# Designing a nanobody against an Adhaeribacter DUF4180 domain-containing protein

Target sequence: MLVFIYAELQPDSAYTYQKPILTKIKSSFPKVNSLDVDAYSEEFLVSQACQLIEQADRCGIYFNSPDPEISLGSTIRLVEVLIRRQQKNLVILNGEHQRLERLFSNRAQLTFFKNPGEQLLFQYLKDLYS

Starting nanobody, numbered sequentially along the chain: QVQLQESGGGLVQAGGSLRLSCAASGTTIRNNMLGWYRQAPGKEREFVATISYNGWPVYADSVKGRFTISRDNAKNTVYLQMNSLKPEDTAVYYCAVYRYYDGTPAYWGQGTQVTVSS

Predicted structure:
């Protein structure tokens, strides 16, 4: 199963619901099961995202962080599940986030990088889902 | 100071092979994402290949199956093996090192010319 999770850490995302990169990913990879969550998502939505991650053969996750020190909120559960996976994971951070950078650094089972250009991001996604 | 030195470029006939090397100094590259880019005359610099710190290689569609990126952390060096070269591969090839986990290159080499004749 192919999985993509968009995790929004911005606390007031109600004013900017548009996620152009998620829209492009959905259109480019129509066979990928995708879900978007945020730091304030209810428990069952976060649990659904965690189940997708656990069942995935190939998993990509994209964190959008407006602030290096913003709370992960409920999205910390996604991090916990990702770190335990032995399968290939791609983790992208758009922005800065001190805790996420420490949690994902130096882990052989996942590839983590931040602030890629769209071209580089899509090259990694193409390889991940191929 | 971080310095990157490419080598291995040159003139080769179509169908031939070249191996580019990029030696880094002033830092160790063990924990860095590394890349190769190229720029043909009159065109923008374009992505060719990257390799993550944990060895995951990714290629542009135009080179997939013909080019292989690899790294030797003990020699502080990244390689690009280029097989089945085409005239369209003619460009200046640049080595890139990304700062930590940054998805944007932080350091660039001087470039090495690859010319593929028909």
């Amino acid at each position: 199963m192919l999985v993509f999770i968009y995790a929004e850490l911005q606390p007031d995302s109600a004013y900017t619901y548009q996620k152009p990169i998620l829209t492009k990913i959905k259109s480019s990879f129509p066979k990928v099961n995708s879900l978007d969550v945020d730091a304030y998502s209810e428990e069952f939505l976060v649990s659904q995202a965690c189940q997708l991650i656990e069942q995935a053969d190939r998993c990509g996750i994209y964190f959008n962080s407006p602030d290096p020190e913003i709370s992960l909120g409920s999205t910390i559960r996604l991090v916990e599940v990702l770190i335990r996976r032995q399968q290939k994971n791609l983790v992208i951070l758009n922005g800065e986030h001190q805790r996420l950078e420490r949690l994902f650094s130096n882990r052989a089972q996942l590839t983590f990088f931040k602030n890629p250009g769209e071209q580089l991001l899509f090259q990694y996604l193409k390889d991940l889902y191929s | 100071q971080v310095q990157l030195q490419e080598s291995g470029g040159g003139l080769v006939q179509a169908g031939g092979s070249l191996r580019l090397s990029c030696a880094a100094s002033g830092t160790t590259i063990r924990n860095n994402m590394l890349g190769w880019y190229r720029q043909a005359p009159g065109k923008e610099r374009e992505f060719v290949a990257t390799i993550s710190y944990n060895g995951w290689p990714v290629y542009a569609d135009s080179v997939k199956g013909r080019f292989t990126i690899s790294r030797d952390n003990a020699k502080n060096t990244v390689y690009l093996q280029m097989n089945s070269l085409k005239p369209e591969d003619t460009a200046v090839y640049y080595c890139a090192v990304y700062r930590y986990y940054d998805g944007t290159p932080a350091y660039w080499g001087q470039g090495t010319q690859v010319t593929v004749s028909s």

All structures and binding changes here are computed predictions, not laboratory observations.

## The CDR loops

How does a design with M33V in CDR1 and N54M in CDR2 compare with the start?

Prediction: The modelled interface deteriorates sharply. Binder Met33 rests against target Phe113 and Tyr124, while Asn54 hydrogen-bonds to Thr111 and the backbone of Ala108 and Leu110. Valine has less reach, and methionine lacks the polar amide. Either could matter, but the model cannot place the variant reliably, so its contacts are unknown.

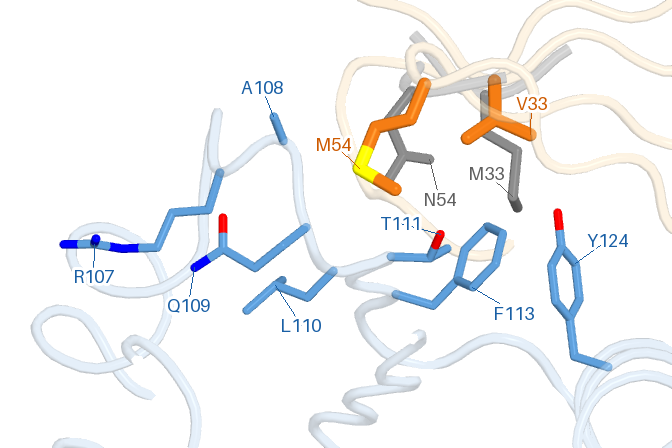
N54M and M33V near target Ala108, Leu110, Thr111, Phe113 and Tyr124, with old side chains gray, new ones orange and target residues blue. Each close-up shows one of several predicted models, with close polar atoms joined by dashes; a bond that most other predictions lack is treated as absent in the text.

What happens with S52T in CDR2 and G103K in CDR3?

Prediction: This design scores far below the working design, still the starting sequence, and has no dependable pose. Binder Ser52 only grazes target Thr111 and Tyr124, whereas Gly103 makes a backbone-to-backbone hydrogen bond with Lys114. A lysine might crowd that close approach and repel Lys114.

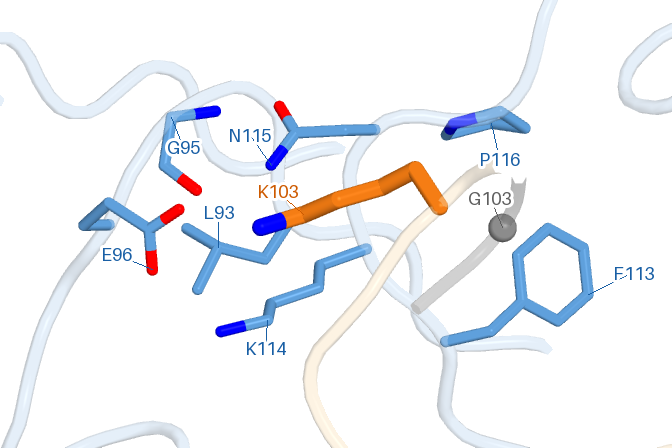
G103K laid onto the earlier pose, near target Glu96, Lys114 and Asn115.

What follows from I51P in CDR2 together with T104V in CDR3?

Prediction: The pair is predicted to diminish binding greatly, leaving the pose uncertain. Binder Ile51 hardly meets target Tyr124, but proline could distort the strand leading into CDR2. Thr104 hydrogen-bonds to the backbone of target Asn115, and valine keeps its shape while removing the hydroxyl.

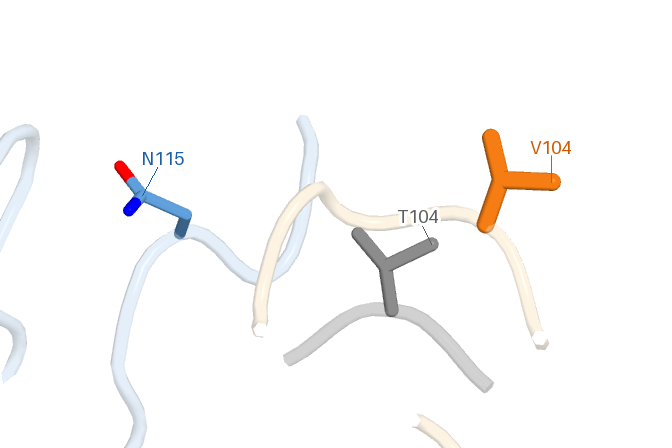
T104V beside target Asn115.

How do the CDR3 swaps Y98L and D102W fare?

Prediction: By the model, this design is much less likely to bind. Binder Tyr98 lies at the edge of target Leu120, and Asp102 brushes Lys114 and Asn115. Such light contacts explain little, and no reliable pose emerges. Tyr98 may support the loop, or tryptophan may suit the polar surroundings poorly.

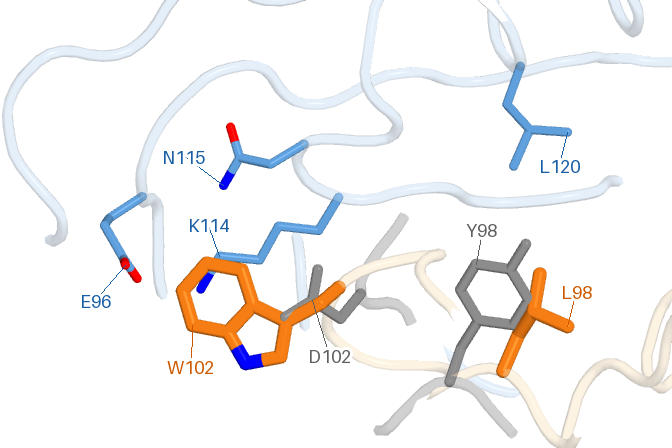
D102W and Y98L with target Glu96, Lys114, Asn115 and Leu120.

## Facing the target's helix and strand

What is the effect of V58R in CDR2 with Y98W in CDR3?

Prediction: The design falls far below the working design. Binder Val58 nestles against Gln123, Tyr124 and Asp127 on the target's helix. Arginine could in principle pair with Asp127, but the model finds no convincing arrangement. Its length may disturb a compact fit, or the larger ring at 98, near Leu120, may be responsible.

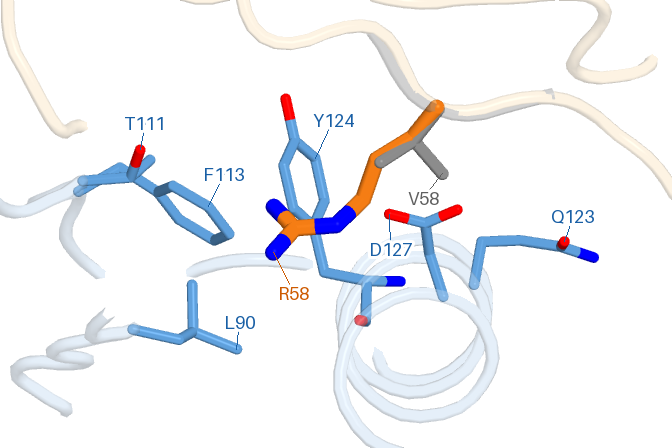
V58R laid onto the earlier pose, near target Gln123, Tyr124 and Asp127.

How does V58I do alongside G103R?

Prediction: The modelled interface deteriorates severely, with no settled pose. Isoleucine adds just one carbon where binder Val58 meets the helix. Arginine adds bulk and positive charge where Gly103 bonds to the backbone of target Lys114. The latter seems more disruptive, although neither swap is tested alone.

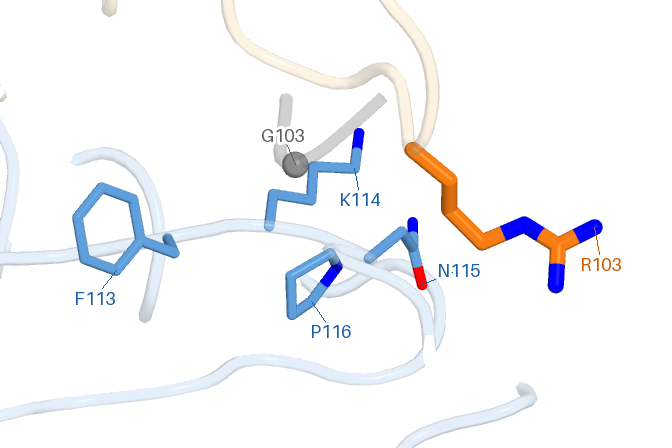
G103R beside target Phe113, Lys114, Asn115 and Pro116.

What comes of pairing Y53P in CDR2 with Y101A in CDR3?

Prediction: The design scores below the working design, and its placement is uncertain. Binder Tyr53 hydrogen-bonds to the backbone of target Leu110 and Phe112. Tyr101 lies against Ser105 and Phe112, bonds to Asn106, and pairs its backbone with that of Lys114. Removing both rings probably leaves this surface poorly covered, and proline may also reshape CDR2.

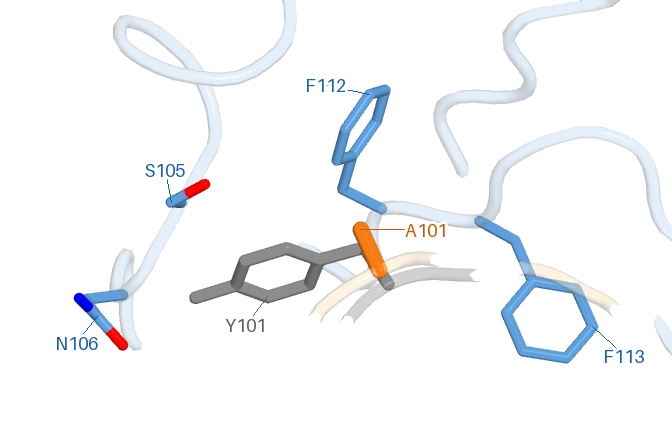
Y101A near target Ser105, Asn106, Phe112 and Phe113.

And V58H combined with G103K?

Prediction: These swaps are predicted to diminish binding substantially, and no trustworthy pose results. Histidine puts a polar ring where binder Val58 meets target Tyr124, and lysine again replaces the glycine bonded to Lys114. The pattern suggests that position 103 disfavors long, positive side chains, though each comes with another swap.

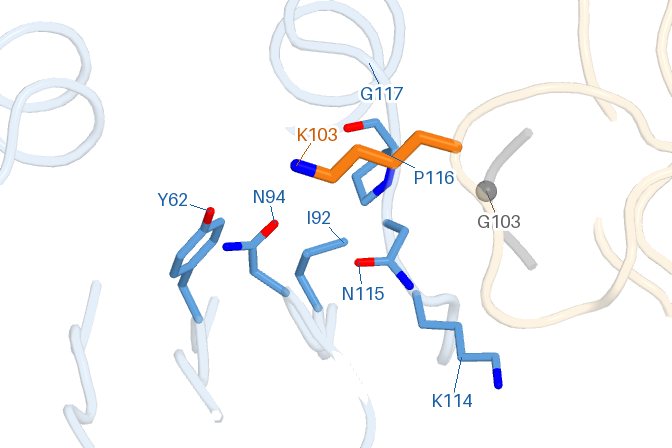
G103K laid onto the earlier pose, near target Lys114, Asn115 and Pro116.

## Around positions 52 and 102

Where do S52A in CDR2 and D102R in CDR3 leave the design?

Prediction: It is less likely to bind, by the model. Binder Ala52 grazes target Thr111 and Tyr124 just as serine does. Arg102 gains a salt bridge to target Glu96, and binder Tyr100 a hydrogen bond to Asn106. However, the arginine also sits near the positive Lys114, which aspartate only brushes, and repulsion may outweigh those gains.

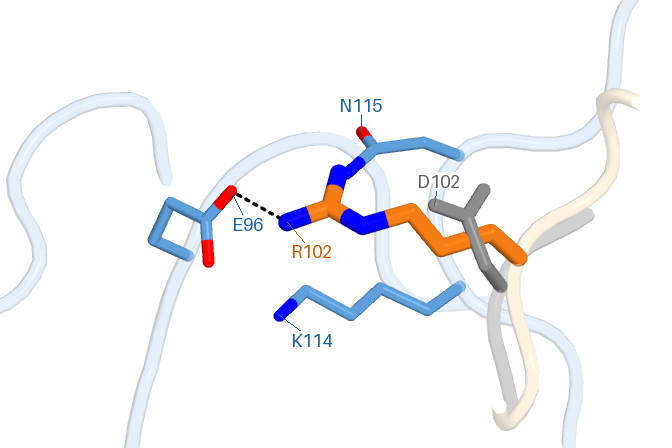
D102R among target Glu96, Lys114 and Asn115.

What does the model make of N54L with D102Y?

Prediction: The modelled interface deteriorates steeply, and the nanobody has no well-defined position. Like methionine, leucine cannot reproduce the hydrogen bonds from binder Asn54 to target Ala108, Leu110 and Thr111. Tyrosine at 102 removes a negative charge near Lys114. Either loss could contribute.

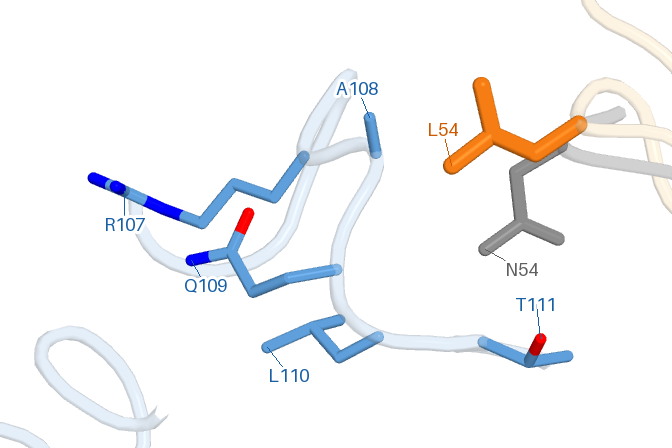
N54L laid onto the earlier pose, near target Ala108, Leu110 and Thr111.

What happens when S52A is paired with R99G in CDR3?

Prediction: The pair is predicted to boost binding greatly, and this becomes the working design. Where binder Ser52 only grazes target Thr111 and Tyr124, Ala52 now bonds to Tyr124 through its backbone. Neither arginine nor glycine at 99 keeps a steady target contact, so any effect there is probably indirect, perhaps through loop shape or reduced positive charge. S52A gives no such bond alongside D102R, so the credit stays with the pair.

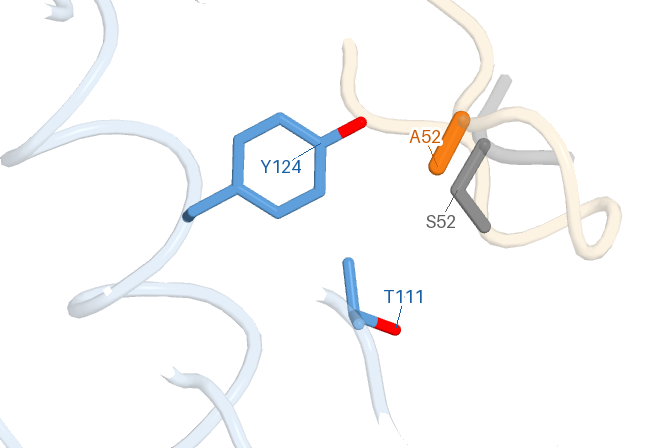
S52A beside target Thr111 and Tyr124.

## CDR2 and the flanking loops

With Ala52 and Gly99 in place, what do the CDR2 swaps T50V and Y59S do?

Prediction: The modelled interface improves, and both swaps join the working design. Binder Thr50 rests on target Leu120 and Tyr124, while Val50 keeps only the Leu120 contact, plausibly a good match for a nonpolar side chain. Position 59 skims Gln123 as either tyrosine or serine. Framework Phe47 gains contact with target Gln119, hinting at a closer fit on the helix, though the swaps' shares cannot be separated.

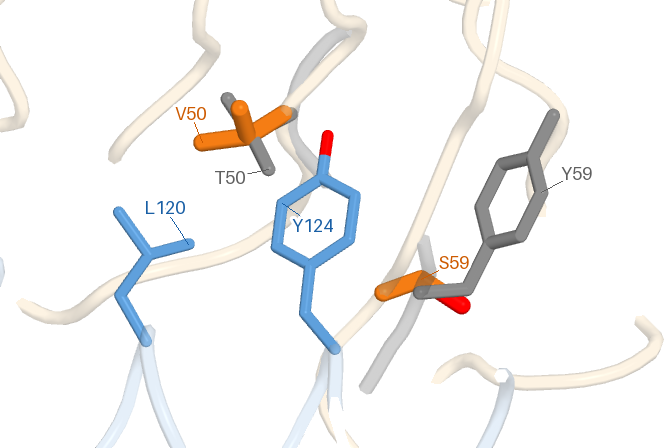
T50V and Y59S with target Leu120 and Tyr124.

How does Y53F fare with the reversion S59Y?

Prediction: It scores about level with the working design, which is retained. Binder Tyr53 lies against target Thr111 and bonds to the backbone of Leu110 and Phe112. Phenylalanine, lacking the hydroxyl, rests on Arg107 instead. Position 59 still skims Gln123, and Phe47 loses its Gln119 contact. The hydroxyl appears dispensable here, perhaps because the new packing compensates.

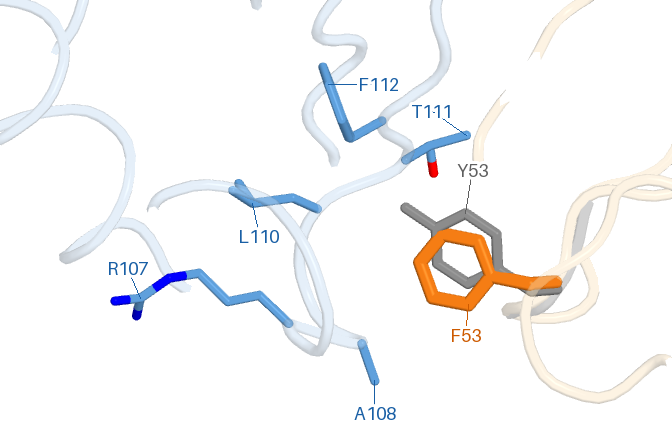
Y53F near target Arg107, Leu110, Thr111 and Phe112.

What results from N31L in CDR1 and Y101K in CDR3?

Prediction: The design is far less likely to bind, by the model. Binder position 31 stays at the fringe of target Asn106. Lys101 merely brushes Asn115, giving up tyrosine's contacts with Ser105, Asn106, Phe112 and Lys114. Ala52 gains packing on Thr111 and Gly103 a backbone bond to Asn115, but Phe47, Val50 and Ala52 lose contacts with the helix. The ring at 101 probably helps seat the whole nanobody.

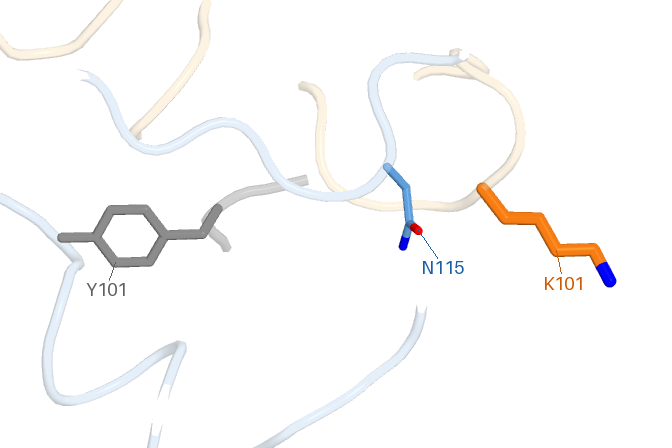
Y101K near target Asn115, with the old binder laid onto the new pose.

What if Y53F is accompanied by Y98T?

Prediction: The design scores far below the working design, and the pose shifts. Binder Phe53 holds no steady contact in place of tyrosine's bonds, while Thr98, like tyrosine, only edges target Leu120. Binder Asn31 picks up Ser105, Phe112 and Lys114, but Tyr101 loses Ser105 and Asn106, and Asn54 loses its bond to Ala108. Since Y53F is tolerated alongside S59Y, suspicion falls on losing Tyr98, which may brace CDR3.

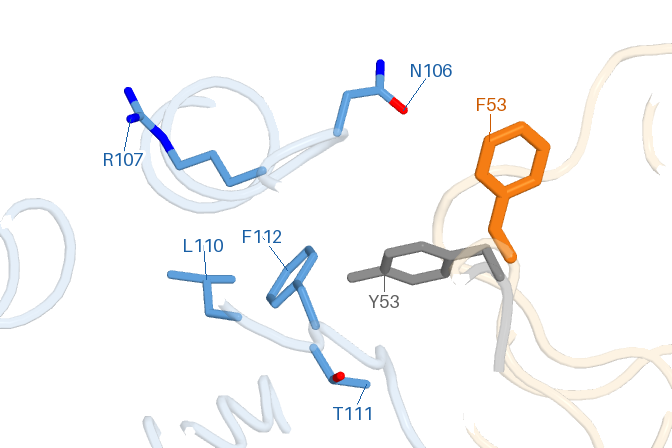
Y53F near target Asn106, Arg107, Leu110, Thr111 and Phe112.

## What this target wants from a binder

The best design carries T50V, S52A, Y59S and R99G. It scores far above the start, with a confidently modelled interface.

Final sequence: QVQLQESGGGLVQAGGSLRLSCAASGTTIRNNMLGWYRQAPGKEREFVAVIAYNGWPVSADSVKGRFTISRDNAKNTVYLQMNSLKPEDTAVYYCAVYGYYDGTPAYWGQGTQVTVSS

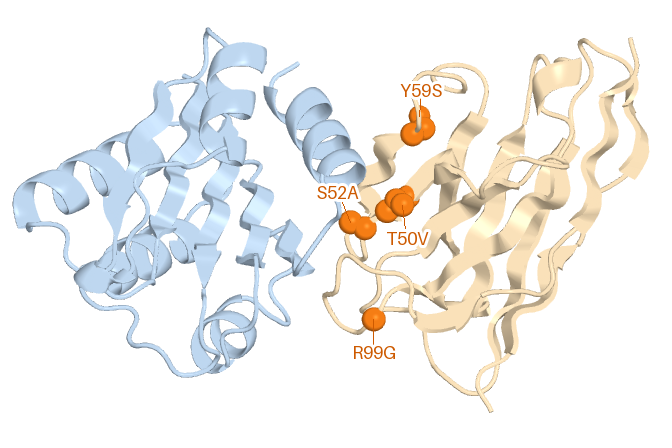
The final complex, with the target pale blue, the binder pale orange and side chains that differ from the start shown as orange spheres.

On the target's helix, the predictions favor a largely nonpolar binder surface. Phe47 and Val50 cover target Leu120, while Met33, Trp56 and Val58 surround Tyr124. Trp56 also reaches Lys88, Leu90 and Leu128 and hydrogen-bonds to Asp127. A small alanine at 52, paired with glycine at 99, goes with a backbone bond to Tyr124.

Along the target's strand and adjoining loops, they favor aromatic rings and hydrogen-bonding partners: Tyr101 against Ser105 and Phe112, a ring at 53, Asn54 by Ala108, Leu110 and Thr111, Gly103 against the Lys114 backbone, and Thr104 by Asn115. Acidic binder residues complement the target's lysines, with Asp61 pairing with Lys126 and Asp102 with Lys114.

The predictions disfavor positive side chains at binder positions 101 to 103, bulky rings at 102, nonpolar replacements for Asn54, larger residues at 58, prolines at 51 or 53, and replacing Tyr98 despite its slight contact. Because every swap comes with a partner, these preferences remain inferences about individual positions.